# Supplementary Note: Sequence Changes in a Nanobody Modelled Against Aec69

## The target and its site

The target was Aec69, a protein from Gammaproteobacteria; the sequence used may be a single domain of it.

Target sequence: MIHLFKTCIITGVILGLTWSAPLRAQDQRYIGIRNTDTIWLPGNICAYQFRLDNGGNGEGFGPLTITLQLKDKYGQTLVTRKMETEAFGDSNATRTTDAFLETECVENVATTEIIKATEESNGHRVSLPLSVFDPQDYHPLLITVSGKNVN

The binder was a nanobody of 125 residues, a single antibody domain that meets its target mainly through three loops, CDR1, CDR2 and CDR3.

Starting nanobody sequence: QVQLVESGGGSVQAGGSLRLSCAASGQTYSIYYMGWFRQAPGKEREGVAALNTKSGRTYYADSVKGRFTVSLDNAKNTVYLQMNSLKPEDTALYYCAAFESWGTATNNEDGRDYWGQGTQVTVSA

Predicted complex (target, then binder):
Amino acid sequence: MIHLFKTCIITGVILGLTWSAPLRAQDQRYIGIRNTDTIWLPGNICAYQFRLDNGGNGEGFGPLTITLQLKDKYGQTLVTRKMETEAFGDSNATRTTDAFLETECVENVATTEIIKATEESNGHRVSLPLSVFDPQDYHPLLITVSGKNVN
Amino acid sequence: QVQLVESGGGSVQAGGSLRLSCAASGQTYSIYYMGWFRQAPGKEREGVAALNTKSGRTYYADSVKGRFTVSLDNAKNTVYLQMNSLKPEDTALYYCAAFESWGTATNNEDGRDYWGQGTQVTVSA
């Protein structure tokens, strides 16, 4: 009689199915990116330093190639250049990497826009969705992502 | 922190050669650019030659291309400036500089620029 209630309660432990829903973790890799410095080099070369931070699901990145446009305040493209990174984000010690965009110094740079990215993965160059980038609101150079407005 | 010690300055006649050295010590793994800058009396400091310590890429002022060579000995953490075919216009105080990546050397700190004390180069006609 009282034992029937205990047996029914034990049978109700099938509720273990509810625990599988909370395991839906974030399923995208994520890169915080900010401009941290600009270095003037001999020969009128500007090196724009960027910091990339793997803030996502803990999956690292292979070496990146990122195509950037430097733009004036009217959105006119002044220069287009590629920036390369090392692999990063496999551990807390390698969570961040720095990369440099090197180009001839030009006047009136107001922003930089990420327009394309690729990753080296298992010896293959693979397209990287631009949605992984999260530009940080930081000086001295504003970063934007091509096509990243509301989504 | 990083310390820079310069040597190799001196006096030379036009057409001569000098080799400057800059030994870096301390936490040098975060240094991404090293190079040489100069300042003549009454002029602003200008870049002469630099290198990217990771890629080995070099950068030169137009006024020194073909005459000066910058190089790095990683084993000694020493950057060199070989100056050939020197001209009186090369007379200046030469500074070694090193540029640290932001936030990599000392958690929660901005990157830093390091400068040597300078070494005098004098080129007589």

Residues are numbered sequentially along each chain, not by an antibody scheme. All structures and effects described here are the expectations of a structure prediction model, not measurements, and real binding may differ.

The site on the target was mostly a face of β-strands. I39, L41, I45, A47 and F100 gave it a greasy surface. Around them lay the acids D37, D98 and E102 and the bases R34 and R51. Nearby loops added P42, G43, E86 and A93.

In the starting model, the binder's Y33 (CDR1) lay against I39, L41, A47, F100 and E102 and hydrogen-bonded to E102. Y59 (CDR2) covered L41, P42 and I45 and also hydrogen-bonded to E102, which N52 and R57 reached as well. In CDR3, F99 touched I39, S101 hydrogen-bonded to Q49 and D98, and W102 sat on T36 and R51. Each candidate below was built on the template, meaning the best design up to that point.

## CDR2 and CDR1 around E102

The first candidate carried R57Q, in CDR2. The interaction between the target and the R57Q variant was predicted to be essentially unaffected. R57 had formed a salt bridge with the target's E102, whereas Q57 made no steady contact, and the neighbouring N52 lost its hydrogen bond to E102 too. Y33 and Y59 still engaged that acid, which may be why the loss cost so little. The template was unchanged.

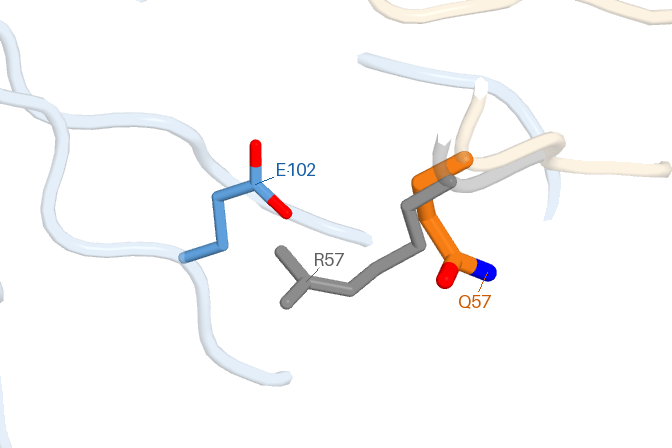
The R57Q swap beside the target's E102, with the old side chain in gray, the new one in orange and the target residue in blue. Each close-up shows one of several predicted models, with close polar atoms joined by dashes; the discussion ignores those that don't recur across predictions.

The next candidate combined Y33M in CDR1 with A50L in CDR2. Relative to the template, the pair was predicted to bind far worse. Y33 had combined broad packing with a hydrogen bond to E102, and A50 had rested on P42. With both swaps the model could not place the binder confidently, so there were no new contacts to compare. Methionine is greasy but cannot replace the tyrosine's hydrogen bond, a plausible factor, though the pair does not show which swap did the harm. The template stayed as it was.

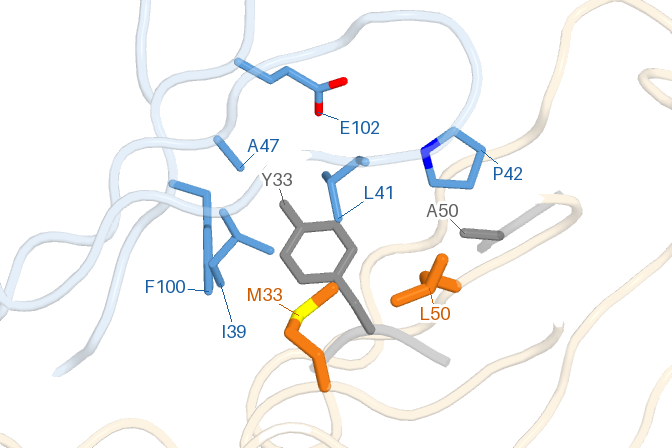
The Y33M and A50L swaps, with the target's I39, L41, P42, A47, F100 and E102.

N52F, in CDR2, followed. With N52F, the predicted affinity of the binder for the target stayed about where it was. N52 had hydrogen-bonded to E102; F52 packed against F100 instead, and Y33 no longer packed on E102. One aromatic ring resting on another probably offset the lost polar contact. The swap was not carried forward.

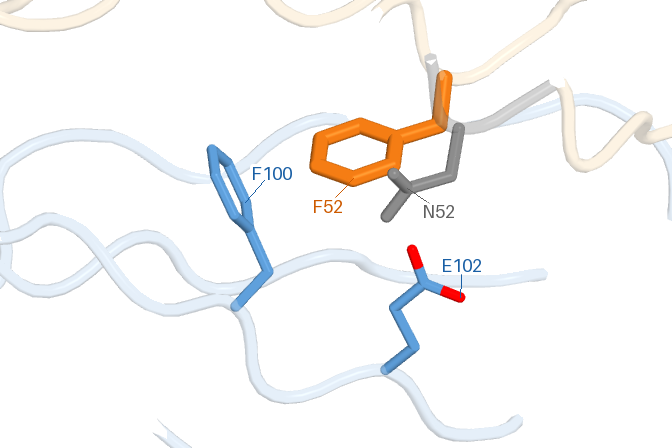
The N52F swap, with the target's F100 and E102.

Y33R then tested the CDR1 tyrosine alone. The Y33R change was predicted to hurt binding badly. The tyrosine's contacts with I39, L41, A47, F100 and E102 had no counterpart to compare, because the model found no reliable placement for this variant. Arginine's charge could in principle have suited E102, but it was probably a poor match for the greasy residues around it. The template again stood.

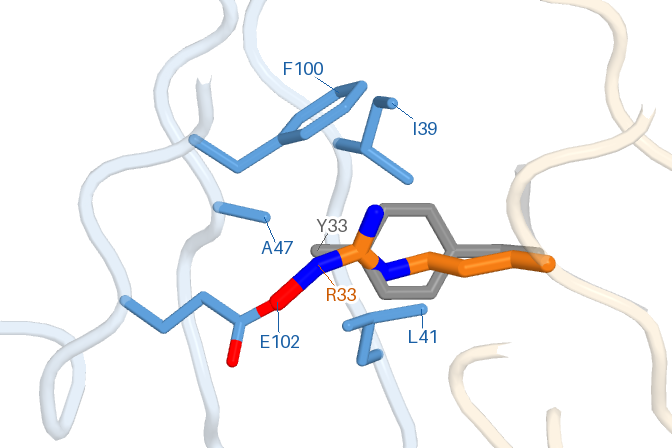
The Y33R swap, with the target's I39, L41, A47, F100 and E102.

## The CDR3 loop

A105D placed an acid in CDR3. If A105D were tested, it would be expected to come out roughly level with the template. A105 had made no steady contact with the target, while D105 formed a salt bridge with R34. The opposite charges suited each other, yet the contacts do not explain why this brought no predicted gain. The swap was left out of the template.

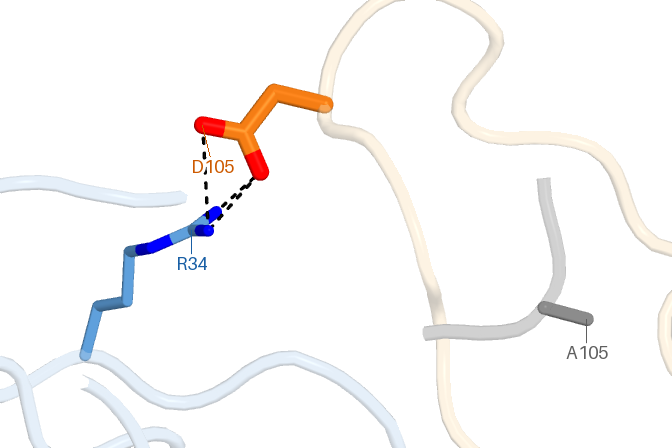
The A105D swap near the target's R34, with the old binder laid onto the new pose.

T104Y enlarged a neighbouring CDR3 side chain. The interaction between the target and the T104Y variant was predicted to be largely unaffected. T104 had only grazed R51, whereas Y104 packed on both R51 and T96. The added surface was perhaps too peripheral to matter. T104 was kept.

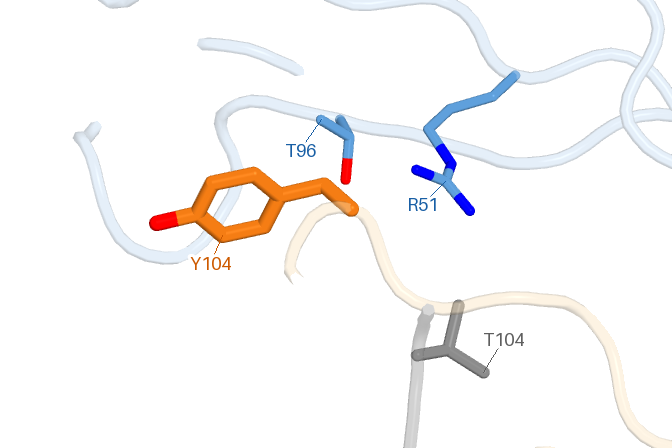
The T104Y swap near the target's R51 and T96, with the old binder laid onto the new pose.

F99L changed the CDR3 residue facing I39. Relative to the template, F99L was predicted to bind better. L99 still packed on I39, so the direct contact survived the loss of the ring. Elsewhere, the side chain of Y32 gained a hydrogen bond to the backbone of D98 and packed on that residue, while Y59 gave up its contact with P42. The smaller leucine may have let the surrounding loops settle more favourably. F99L was carried forward into the new template.

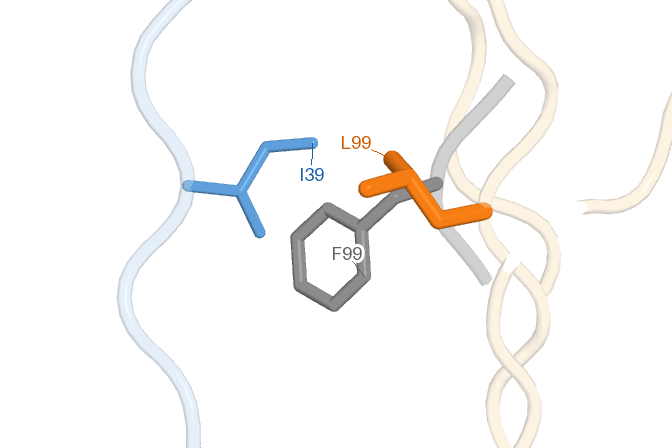
The F99L swap beside the target's I39.

## CDR1, CDR2 and the tip of CDR3

The next candidate joined Y32M in CDR1 to Y59V in CDR2. With both swaps, the predicted affinity of the binder for the target fell. M32 still packed on F100 but lost the tyrosine's contacts with D98. V59 kept L41 and I45 and touched P42, but gave up both the packing and the hydrogen bond to E102. S101 also stopped packing on D98. Trading two tyrosines for purely greasy side chains probably left the acids poorly served, though the two effects cannot be separated. Neither swap was kept.

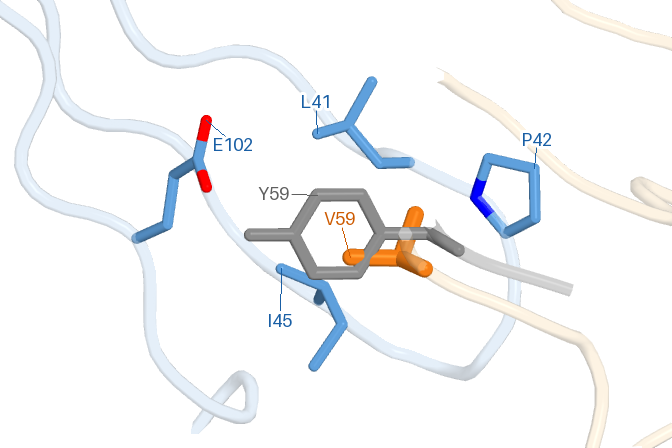
The Y59V swap, with the target's L41, P42, I45 and E102.

A broader candidate carried Y32T, Y33M, N52P and Y59W. This set of changes was predicted to hurt binding severely. In the template, Y32 engaged D98 and F100, Y33 and Y59 each joined greasy packing to a hydrogen bond with E102, and N52 also bonded to E102. The model gave no trustworthy placement for the variant. Replacing several polar contacts at once was probably too much, but no single swap can be blamed. The template was retained.

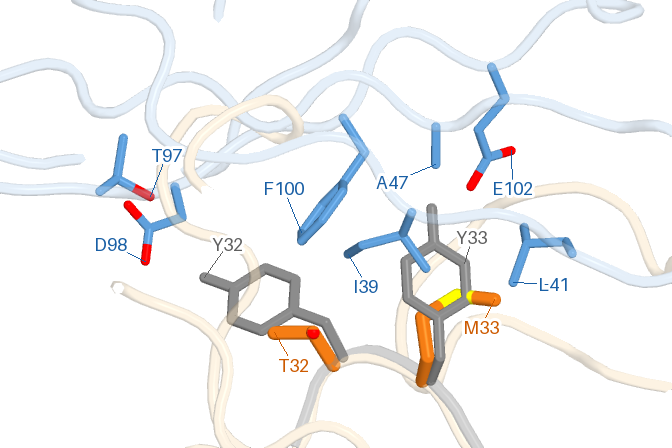
The Y32T and Y33M swaps, with the target's I39, L41, A47, T97, D98, F100 and E102 and the variant laid onto the earlier design's pose.

T104P returned to CDR3. If T104P were tested, it would be expected to come out about level with the template. T104 had no steady contact in this template, and P104 only brushed R51, although the modelled pose shifted. A side chain so lightly involved had little to lose. The swap was not adopted here.

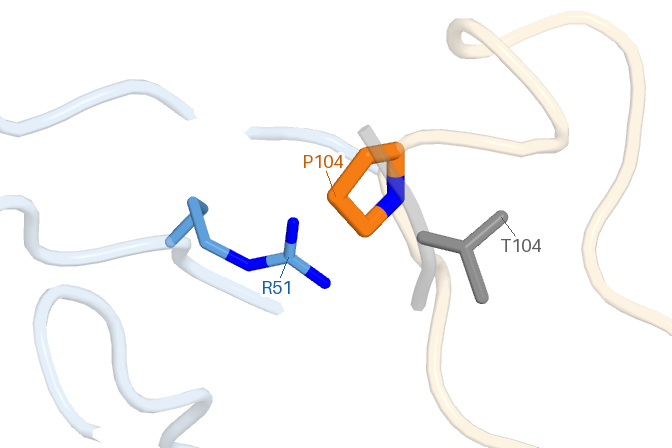
The T104P swap near the target's R51.

Another combination brought together Y32T, K54L, Y59G and S101K. The interaction between the target and this variant was predicted to suffer greatly. K54 had formed a salt bridge with E86, S101 had hydrogen-bonded to D98 and packed on it, and Y32 and Y59 had made the contacts already described. No confident arrangement emerged for the replacements. Leucine cannot pair with E86, and glycine has no side chain with which to cover the greasy patch; either could have contributed, but the shares are unknown. All four were dropped.

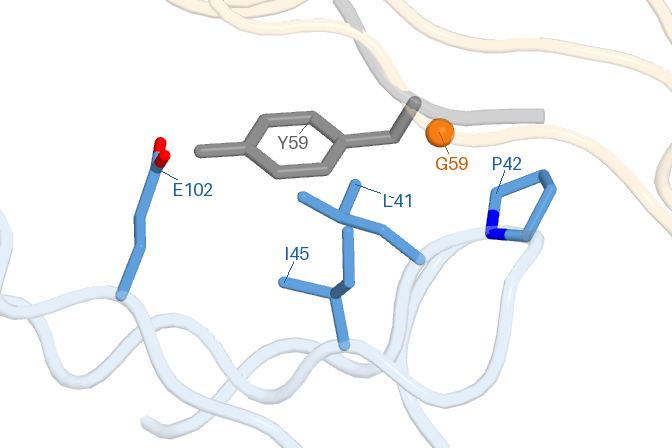
The Y59G swap, with the target's L41, P42, I45 and E102.

Y32L and R57F were then tried together. Relative to the template, the pair was predicted to bind far worse. L32 kept its packing on F100 but lost D98, and S101 no longer packed on D98 either. F57 only skimmed E102, where R57 had formed a salt bridge. Two polar links were gone, yet R57Q had earlier given up the same salt bridge at little predicted cost, so the contacts do not fully explain so large a drop. The template did not change.

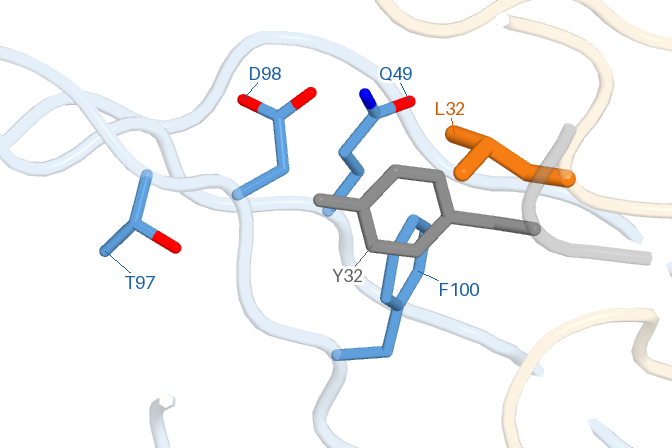
The Y32L swap, with the target's Q49, T97, D98 and F100.

## CDR1 and CDR3 together

The next candidate combined S30R and Y32V in CDR1 with W102P and T104P in CDR3. With these four swaps, the predicted affinity of the binder for the target rose. R30 touched nothing steadily, as S30 had before it. V32 kept F100 but lost D98, and P102 exchanged the tryptophan's packing on T36 for packing on D98. P104 lightly touched A93 and T96. Y33 lost I39, and S101 lost its hydrogen bond to D98. As the pose shifted, E109 gained a salt bridge with R34 and packing on T36, and the backbone of T106 hydrogen-bonded to R51. The new pairing of acid and base may have outweighed the losses, but the gain belongs to the set. All four swaps entered the template.

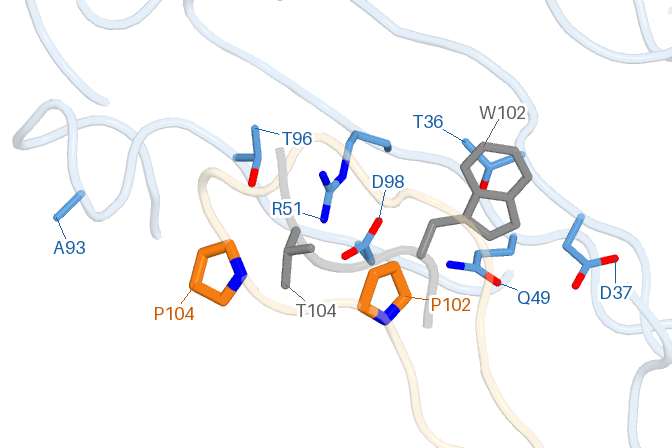
The W102P and T104P swaps, with the target's T36, D37, Q49, R51, A93, T96 and D98.

## The far end of CDR3

D110A and G111A came next, side by side. This double change was predicted to help binding. D110 and G111 had barely met T36 and D37. Now A110 packed on D37, the backbone of A111 hydrogen-bonded to D37 and Q49, and the backbone of E109 hydrogen-bonded to T36, while T106 lost its bond to R51. Removing an acid from a stretch close to D37 may have eased repulsion, although the two swaps were not separated. Both were carried forward.

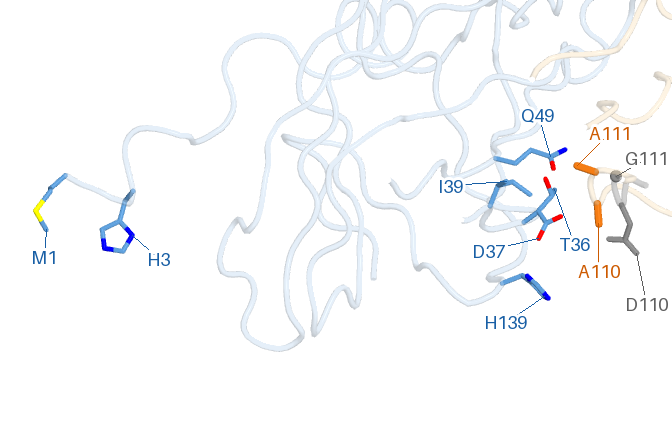
The D110A and G111A swaps, with the target's M1, H3, T36, D37, I39, Q49 and H139.

A111K revisited one of these positions alone. If A111K were tested, it would be expected to come out behind the template. K111 made no steady contact, so the backbone hydrogen bonds to D37 and Q49 were gone. S101 also lost its packing on F100, and P102 lost its packing on R51 and D98. The missing backbone bonds probably explain part of the decline. A111 was kept.

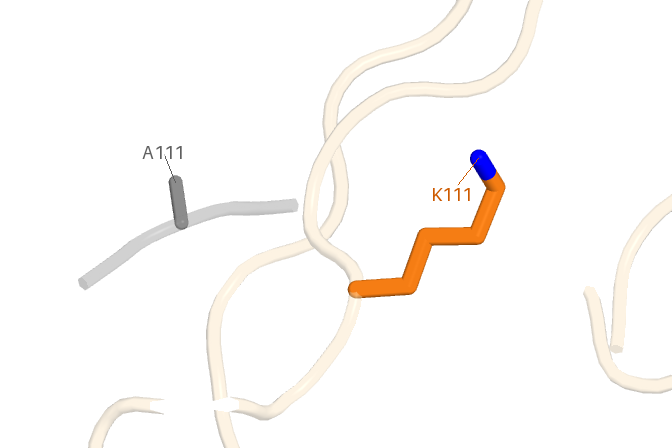
The A111K swap, with the old binder laid onto the new pose and no target residue close enough to be drawn.

## Across the three loops

A candidate spanning all three loops carried V32A, A50E, Y59V and A111S. The interaction between the target and this variant was predicted to suffer. A32 still packed on F100 and E50 on P42. V59 gained P42 but lost its packing and hydrogen bond with E102, and S111 lost the backbone bonds to D37 and Q49. In the shifted pose, E109 lost its salt bridge with R34 and its backbone bond to T36, and G103 lost its backbone bond to R51. New links from R57 to E84 and from S101 to Q49 and D98 evidently did not compensate. Losing polar anchors at both ends of the interface is a likely cause, but the swaps were not tested apart. None was retained.

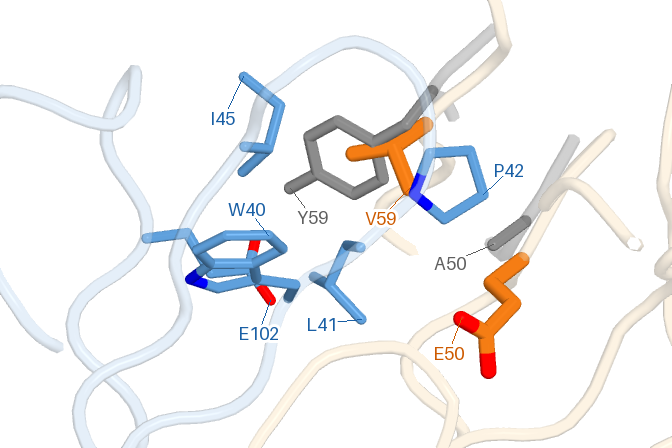
The A50E and Y59V swaps, with the target's W40, L41, P42, I45 and E102.

Y33L examined the central CDR1 tyrosine alone. Relative to the template, Y33L was predicted to bind far worse. L33 still packed on L41 and F100 but lost A47 and every contact with E102, including the hydrogen bond. The pose shifted: E109 lost its salt bridge with R34, S101 exchanged packing on F100 for a hydrogen bond to D98, and P102 lost D98. Leucine is greasy enough for the patch but cannot hydrogen-bond to E102 through its side chain, which probably mattered. The template kept Y33.

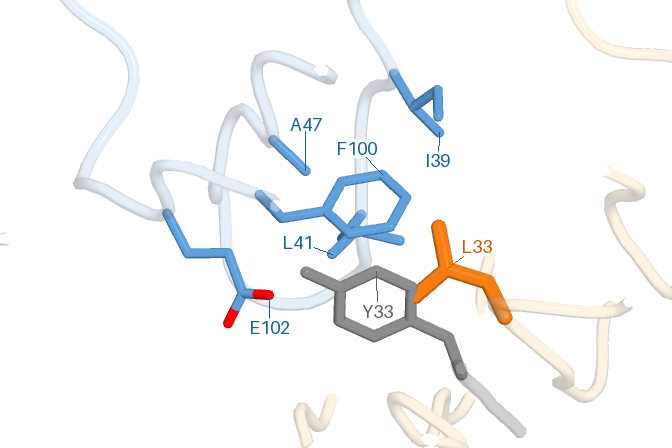
The Y33L swap, with the target's I39, L41, A47, F100 and E102.

## The best design

The best design overall was the template that carried F99L, S30R, Y32V, W102P, T104P, D110A and G111A. It was predicted to bind far better than the starting nanobody, with a confidently modelled interface.

Best design sequence: QVQLVESGGGSVQAGGSLRLSCAASGQTYRIVYMGWFRQAPGKEREGVAALNTKSGRTYYADSVKGRFTVSLDNAKNTVYLQMNSLKPEDTALYYCAALESPGPATNNEAARDYWGQGTQVTVSA

In its model, Y33, N52, R57 and Y59 gathered around E102, L99 packed on I39 and F100, and E109 formed salt bridges with R34 and R51.

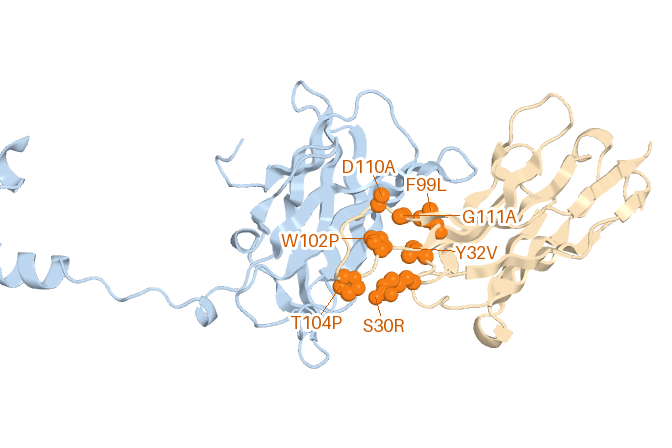
The whole final complex, with the target in pale blue, the binder in pale orange and the side chains that differ from the start as orange spheres.

## What this target wants from a binder

The predictions favor a tyrosine at binder position 33, which both covers the greasy patch of L41, A47 and F100 and hydrogen-bonds to E102. This is the firmest lesson: arginine and leucine were each expected to do far worse there on their own, and methionine appeared only in combinations that failed. Y59 seems to play a similar double role beside L41 and I45, but its replacements were never tested alone.

Around them there was more freedom. N52F and R57Q were each expected to cost little, so not every polar contact with E102 appeared essential. Position 32 needs some packing on F100; valine served in the best design, although that contact alone did not rescue other combinations.

In CDR3, leucine was favored over phenylalanine at position 99, against I39. Positions 104 and 105 tolerated change without a clear gain. An acid at 109 suits the target's R34 and R51, though it was never varied. Alanines at 110 and 111 were favored as a pair, with the backbone at 111 reaching D37 and Q49.

The predictions advise against a charged or purely greasy side chain at 33 and against lysine at 111. They also urge caution in replacing several of the tyrosines and polar contacts at once, since most such combinations were expected to fare worse.